Biochemist: The target is a CdiI immunity protein domain-containing protein from Enterobacterales.

Its sequence is: MFPSDDCNELNTLITAYFGQDYDLIDDSEDIERKIDIYIRCSDRPSREDLLNNIDTFLAAEDDPERLFLDYYGFHFSPTLWNTTAVGFLQLVRQKISQSLS

The starting minibinder is: SYYVKYVLQQARVYHGLLKALLQFIEEGHHKEEWMRRLREAGRTVEELKELIERASKIISKFEGGEVTEETVKELVKVVEEGRSFISSLR

Co-folded model of the target and the binder:
Amino acid sequence: MFPSDDCNELNTLITAYFGQDYDLIDDSEDIERKIDIYIRCSDRPSREDLLNNIDTFLAAEDDPERLFLDYYGFHFSPTLWNTTAVGFLQLVRQKISQSLS
Amino acid sequence: SYYVKYVLQQARVYHGLLKALLQFIEEGHHKEEWMRRLREAGRTVEELKELIERASKIISKFEGGEVTEETVKELVKVVEEGRSFISSLR
């Protein structure tokens, strides 16, 4: 069972930066650009929380692609961006980890 | 409560959107267009910065456990003002 209520920073990233309202600001389909903007706008504790949220999500026993669609599909569909949920989350984790080192 | 969790998440969303907009303006991406939209909506960059700061402070209070009738009212106000700000630029 995935405790989405405990993944506040992941919810924020996806809903704010990968939702339809963000397209008013930047209509680019560049995932890395959106992550870079998040990094510039967030503080260190938020980025650490995001890493923990990603690890929690990826550790869930459910199929991560199905789980991601169930929780975030109305905001963001990885297939429409030519990636998978796992691929997306691994990219976010990589970039966030680099920003904290 | 469930209501407070929902409002807090909405505050986080609009806080993030407002920060992204400010970052876009400061980096010069479509700056003339954004300044025009702000002007036509009767909004300013200073208003944007003030709303971001207010949102940051109230969210931090909630993350620190300061949940009172007064802080909930301010949280709702920040969500409403953030939504209104973004909508006015459409």

All structures and mutation effects here are inferred from computer predictions rather than measured.

The first round is K19->L, in the binder's helix 1. What is the predicted effect on complex formation?

Structural biologist: K19 rests against target C41 and hydrogen-bonds to its backbone. With leucine, complex formation is predicted to be disfavoured, and the binder cannot be placed reliably. Leucine's side chain cannot donate that hydrogen bond, which may be the reason. The starting design remains the parent sequence.

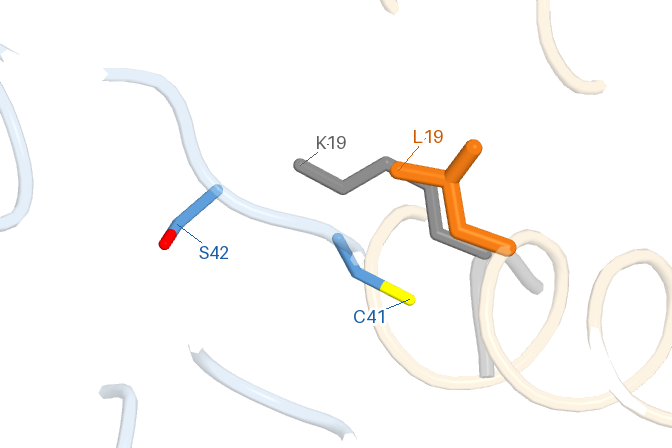
Binder K19->L beside target C41 and S42, with the old side chain gray, the new one orange and target residues blue. Each close-up shows one of several predicted models, with close polar atoms joined by dashes; the discussion ignores those that don't recur across predictions.

Biochemist: Would R12->V, in the same helix, bind better or worse than the parent sequence?

Structural biologist: R12 lies against target N8. The variant is predicted to bind worse, so arginine stays. No dependable arrangement of the complex emerges, but valine is short and poorly suited to helices, and either could matter.

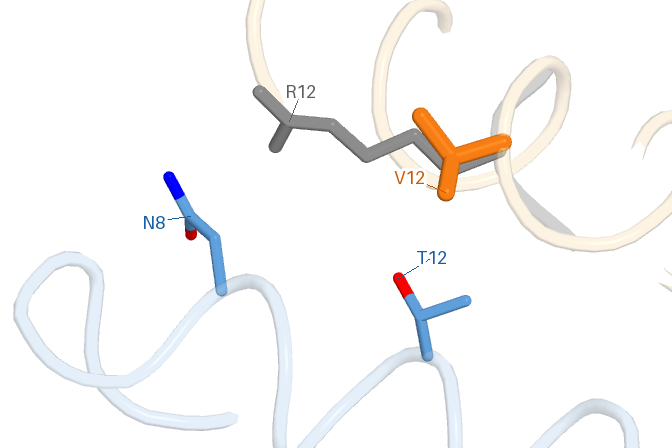
Binder R12->V with target N8 and T12.

Biochemist: Does H29->E weaken or strengthen the association?

Structural biologist: H29 sits in a binder loop and only grazes target R33. The mutation is predicted to strengthen the association, and it joins the parent sequence. E29 has no lasting target contact, and binder W34 loses its contact with target L24, so the contacts don't explain the gain.

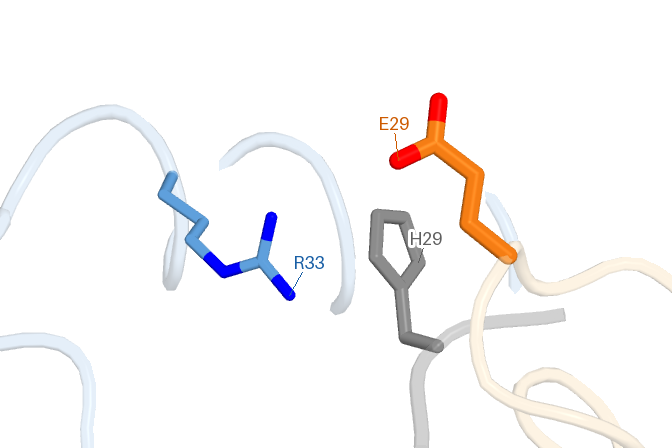
Binder H29->E with target R33.

Biochemist: How should R90->P, at the binder's C-terminus, affect complex formation?

Structural biologist: In the current parent sequence, R90 just brushes target L24. Proline is predicted to leave complex formation about unchanged and isn't kept. It makes no persistent contact, suggesting that this loop position contributes little.

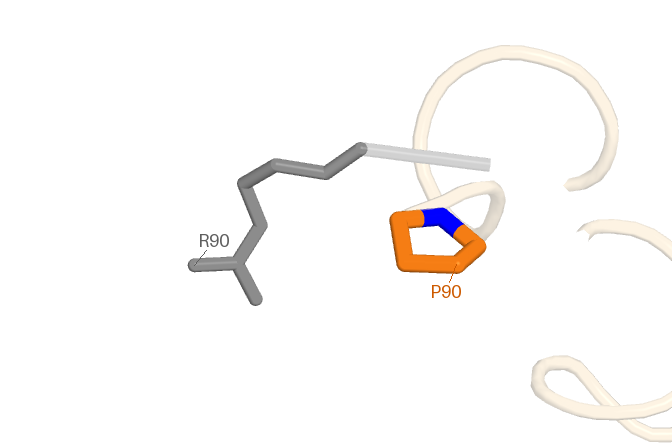
Binder R90->P, with the old binder laid onto the new pose and no target residue near enough to draw.

Biochemist: Would R12->K bind better or worse?

Structural biologist: R12 still leans on target N8. Lysine is predicted to bind worse and is set aside. The model finds no trustworthy placement for this variant. Positive charge alone is apparently insufficient, so arginine's reach or its flat guanidinium group may matter.

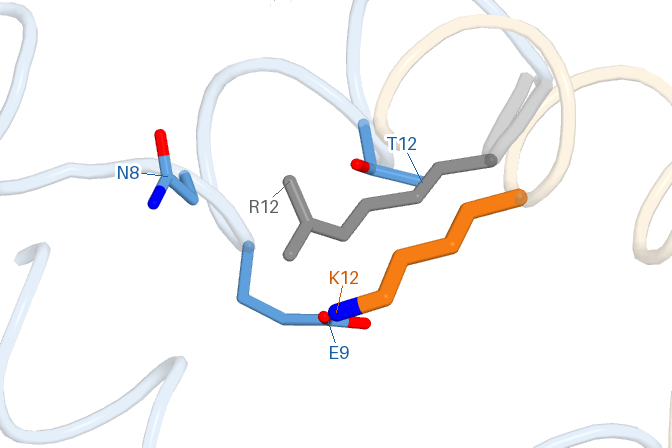
Binder R12->K with target N8, E9 and T12.

Biochemist: In helix 2, does W34->R weaken or strengthen the association?

Structural biologist: W34 sits against target I25. The predicted association is stronger, and R34 is carried forward alongside E29. The arginine hydrogen-bonds to the backbone of target I25. That residue ends a helix, where backbone carbonyls are often free, so a long, flexible donor probably suits the spot.

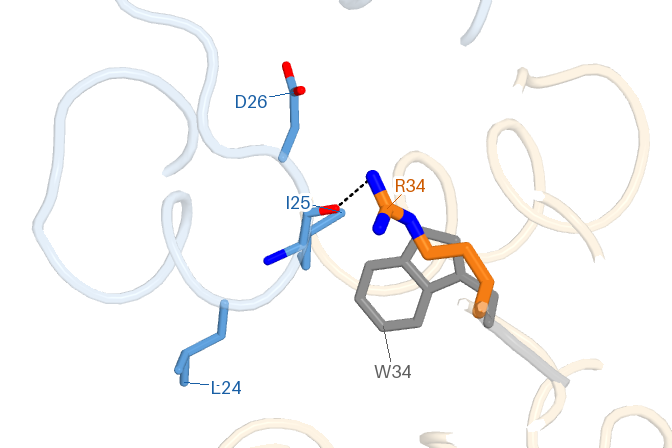
Binder W34->R with target L24, I25 and D26.

Biochemist: What is expected for complex formation with L17->R, in helix 1?

Structural biologist: L17 nestles among target A16, Y22 and I25. Complex formation is predicted to be strongly disfavoured, so leucine stays. The variant has no convincing docked position, plausibly because burying a charge in this largely nonpolar patch is costly.

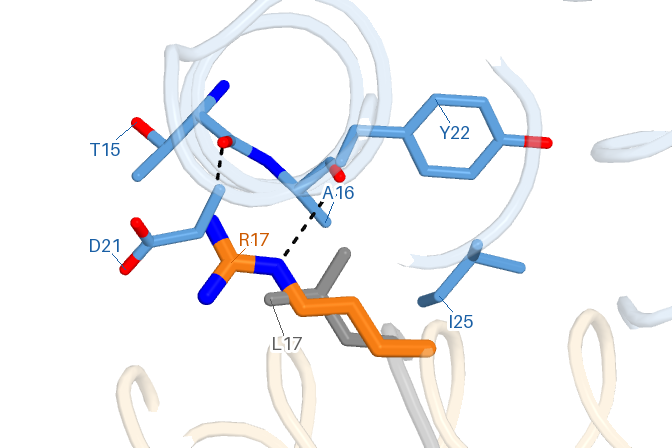
Binder L17->R with target T15, A16, D21, Y22 and I25.

Biochemist: One helical turn along, would L21->I bind better or worse than the parent sequence?

Structural biologist: L21 touches target I25. Predicted binding is far worse, and the mutation is dropped. Isoleucine meets target L24 instead, while binder A20 picks up target I25. Binder Y14 loses its hydrogen bond to target D21, and binder L17 and Q23 part from target Y22 and R40, respectively. Branching closer to the backbone seems to shift how the whole helix sits.

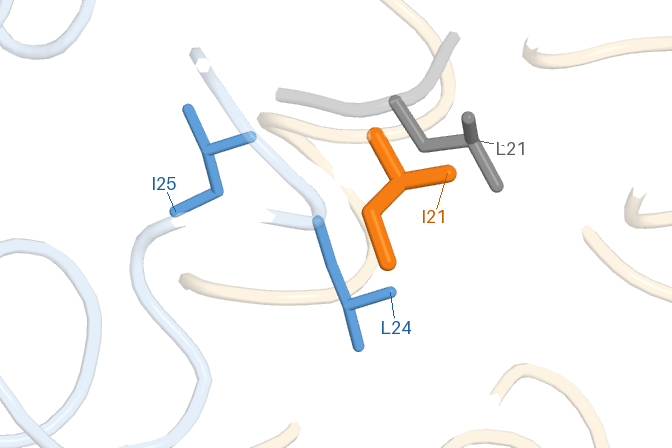
Binder L21->I with target L24 and I25.

Biochemist: Does A20->E, also in helix 1, loosen or tighten the association?

Structural biologist: A20 rests on target Y17. The association is predicted to weaken greatly, so alanine is retained. The complex is too uncertain for its contacts to be read, but a carboxylate would probably be shut away from water among the target's aromatic and aliphatic side chains.

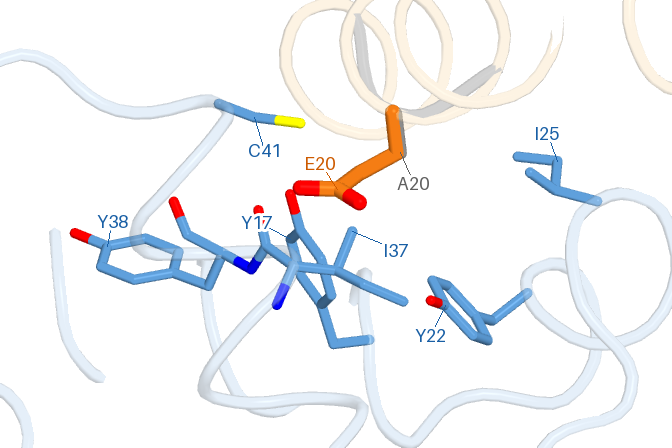
Binder A20->E, laid onto the earlier design's pose, with target Y17, Y22, I25, I37, Y38 and C41.

Biochemist: What does R34->V do to complex formation?

Structural biologist: R34 donates the hydrogen bond from helix 2 to the backbone of target I25. With valine, complex formation is predicted to be less favourable, and arginine stays. V34 makes no steady contact, and binder I86 also loses touch with target I25. Valine likely lacks both the reach and the donor group useful here.

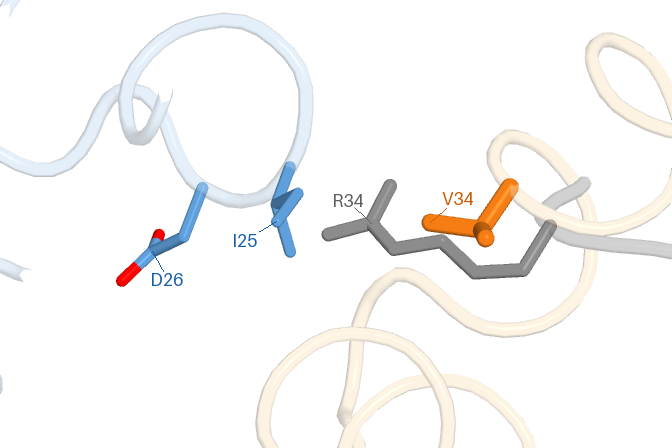
Binder R34->V with target I25 and D26.

Biochemist: Would Y6->L, early in helix 1, bind better or worse?

Structural biologist: Y6 has no consistent contact with the target. Predicted binding is about the same, and the parent sequence is unchanged. Leucine doesn't engage the target either, so the position probably lies outside the working interface.

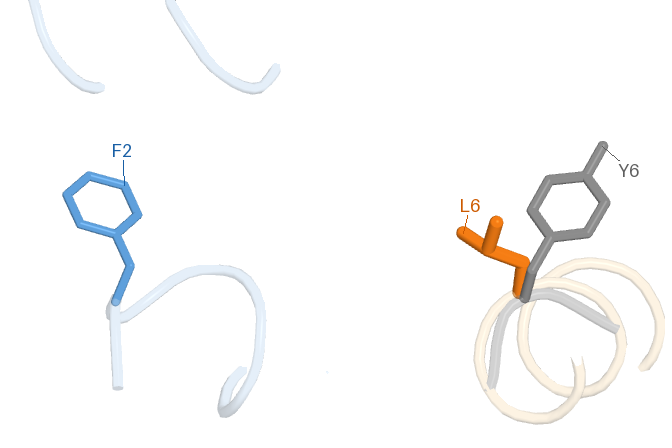
Binder Y6->L with target F2.

Biochemist: Does F24->W strengthen or weaken the association?

Structural biologist: F24, late in helix 1, fits against target I25, D26 and I37. The computed association is much weaker, so phenylalanine remains. Tryptophan keeps those neighbours and adds target R33, while binder I86 loses contact with target D21. The larger ring may disturb the fit nearby, though the contacts hardly account for so large a drop.

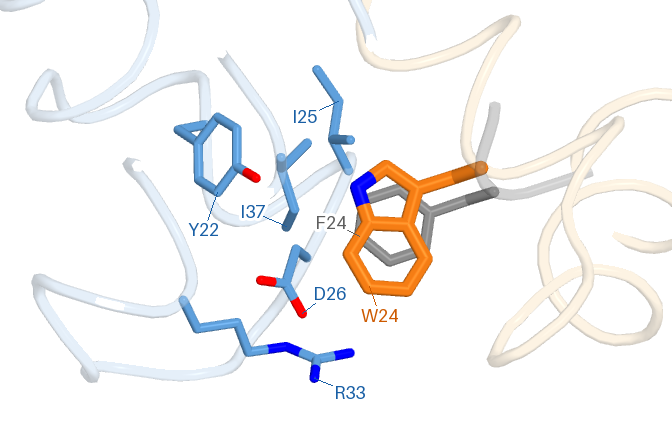
Binder F24->W with target Y22, I25, D26, R33 and I37.

Biochemist: How is L17->M expected to affect complex formation?

Structural biologist: L17 occupies the patch formed by target A16, Y22 and I25. Complex formation is predicted to be heavily disfavoured, and methionine isn't adopted. It keeps target A16 and I25 but trades Y22 for D21. Binder Y14 and R37 lose their hydrogen bonds to target D21 and the L24 backbone, respectively, and binder I86 leaves target D21. Taken with the arginine variant, this suggests that leucine's shape matters as well as its nonpolar character.

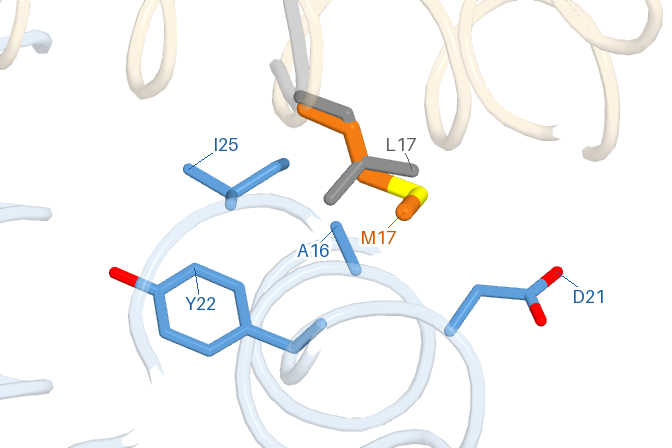
Binder L17->M with target A16, D21, Y22 and I25.

Biochemist: Would R12->L bind better or worse than the parent sequence?

Structural biologist: The arginine's partner is again target N8. The prediction is worse binding, so R12 is kept. Leucine settles on target T12 instead, and binder Q23 loses target R40. Since leucine favours helices, helix stability alone is unlikely to explain this position. Valine, lysine and leucine may all miss arginine's particular fit.

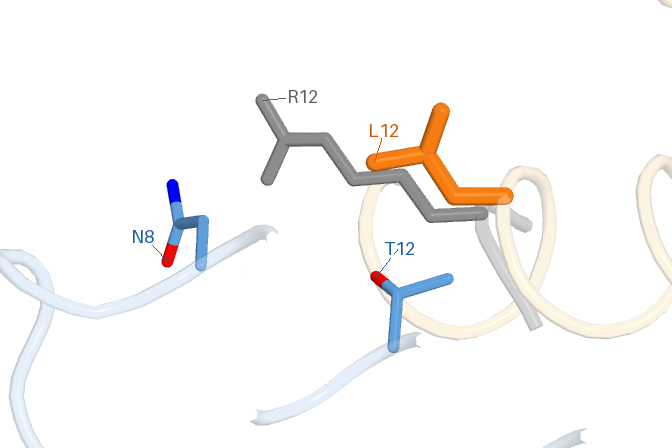
Binder R12->L with target N8 and T12.

Biochemist: Over in helix 4, does I86->A weaken or strengthen the association?

Structural biologist: I86 covers target D21, L24 and I25. Alanine is predicted to weaken the association sharply and is discarded. It only skims target L24. Binder Y14 loses its hydrogen bond to target D21, and binder L17 loses target A16 and Y22. Meanwhile binder A20 reaches target I25, and binder R34 and R90 hydrogen-bond to the backbones of target L24 and Q20, respectively. Removing the bulk seems to let the binder settle differently, with new contacts that don't compensate.

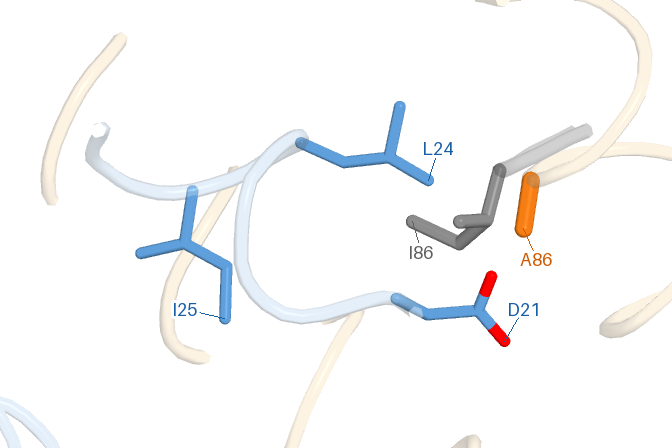
Binder I86->A with target D21, L24 and I25.

Biochemist: What is the prediction for complex formation with Q9->M?

Structural biologist: Q9, in helix 1, hydrogen-bonds to target T12. Complex formation is predicted to be essentially unaffected, and glutamine stays. Methionine forms no stable contact, which suggests that the hydrogen bond is worth little, perhaps because water can replace it.

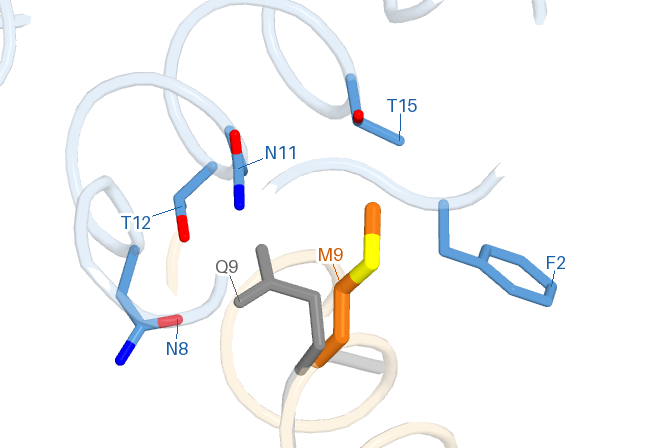
Binder Q9->M with target F2, N8, N11, T12 and T15.

Biochemist: Would G16->H bind better or worse?

Structural biologist: G16, midway along helix 1, scarcely reaches target Y17. The variant is predicted to bind far better and becomes the parent sequence. Histidine fits among target T12, Y17, Y38, C41 and S42, and hydrogen-bonds to that Y17. Binder K19 gains packing against target C41 as binder Q23 loses it, and binder E27 gives up its salt bridge to target R40. The ring probably fills space that glycine leaves empty while satisfying a polar partner. Replacing glycine may also steady the helix.

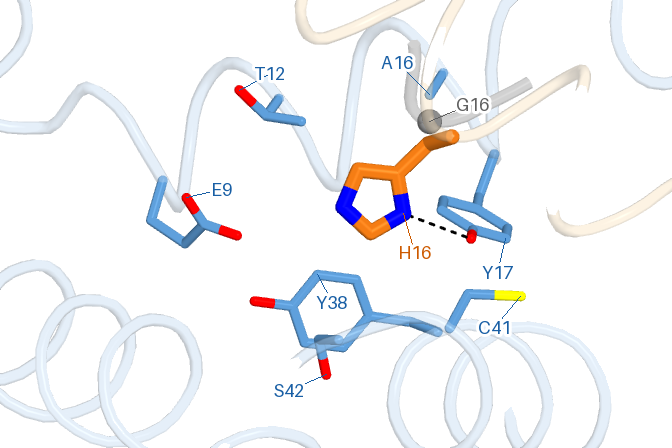
Binder G16->H with target E9, T12, A16, Y17, Y38, C41 and S42.

Biochemist: Does A20->M weaken or strengthen the association?

Structural biologist: A20 now lightly touches target Y17, Y22, I25, I37 and C41. Methionine is predicted to do neither, so alanine remains. M20 presses against all of those but C41. The salt bridge from binder E27 to target R40 returns, and binder I86 gains target L24. However, binder L17 loses target A16 and I25, binder F24 loses target R33, and binder E29 nears the like charge of target D26. The gains and losses may cancel, and the site appears to tolerate nonpolar bulk better than glutamate's charge.

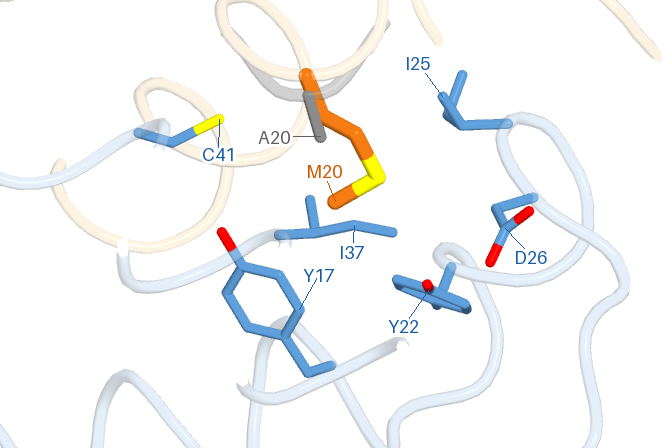
Binder A20->M with target Y17, Y22, I25, D26, I37 and C41.

Biochemist: What should H16->V do to complex formation?

Structural biologist: H16 contacts target T12, Y38, C41 and S42, and both touches and hydrogen-bonds to target Y17. With valine, complex formation is predicted to be far less favourable, so histidine stays. Valine touches target T12, A16 and Y17 but lacks the hydrogen bond and misses Y38, C41 and S42. Binder K19 loses its hydrogen bond and packing with target C41, binder Q23 moves from target R40 to C41, and binder I86 gains target L24. Like glycine, valine seems too short to span this site.

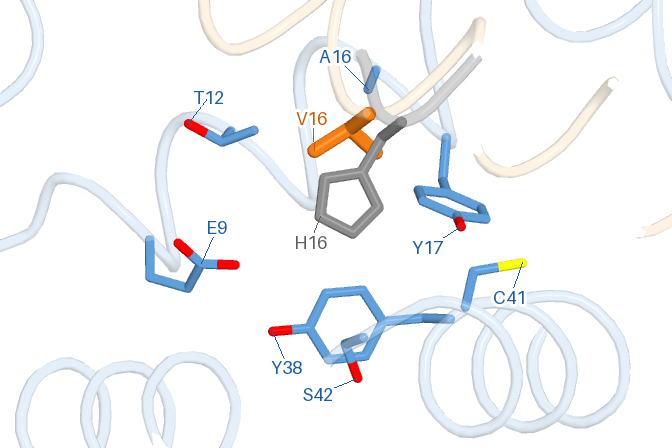
Binder H16->V with target E9, T12, A16, Y17, Y38, C41 and S42.

Biochemist: Which design comes out best overall?

Structural biologist: The one carrying G16->H, H29->E and W34->R. It is predicted to bind far better than the start, with a confidently modelled interface.

Its sequence is: SYYVKYVLQQARVYHHLLKALLQFIEEGEHKEERMRRLREAGRTVEELKELIERASKIISKFEGGEVTEETVKELVKVVEEGRSFISSLR

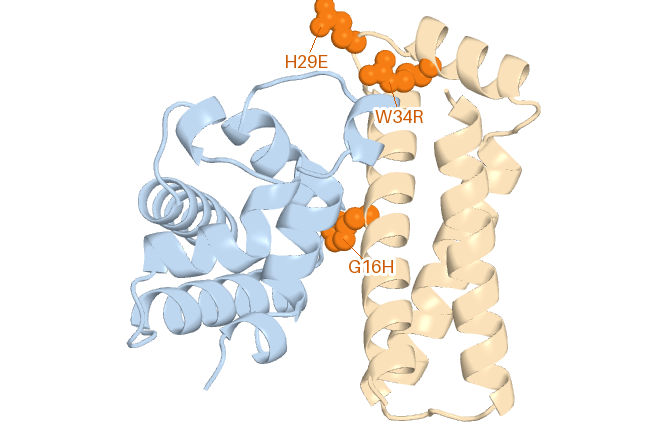
The whole final complex, with the target pale blue, the binder pale orange and the side chains that differ from the start as orange spheres.

Biochemist: So what does this target want from a binder?

Structural biologist: The predictions favour a closely fitted helix 1. At binder position 16 they prefer histidine, whose ring spans from target T12 to Y38 and C41 and hydrogen-bonds to target Y17. Around target I25 they favour nonpolar side chains of particular shapes: binder L17, L21 and F24, supported by I86 from helix 4. At the edges they prefer long, basic side chains, with binder K19 and R34 donating hydrogen bonds to the target backbone and binder R12 outranking each replacement tried. Binder E29 is favoured for no clear structural reason, while positions 6, 9 and 90 appear indifferent to the mutations tried there.

The predictions argue against putting charge at binder positions 17 or 20, shrinking 16 or 86, and removing the donors at 19 and 34. They also warn against assuming that similar side chains are interchangeable in the nonpolar patch, where L17->M, L21->I and F24->W each carry a large predicted cost.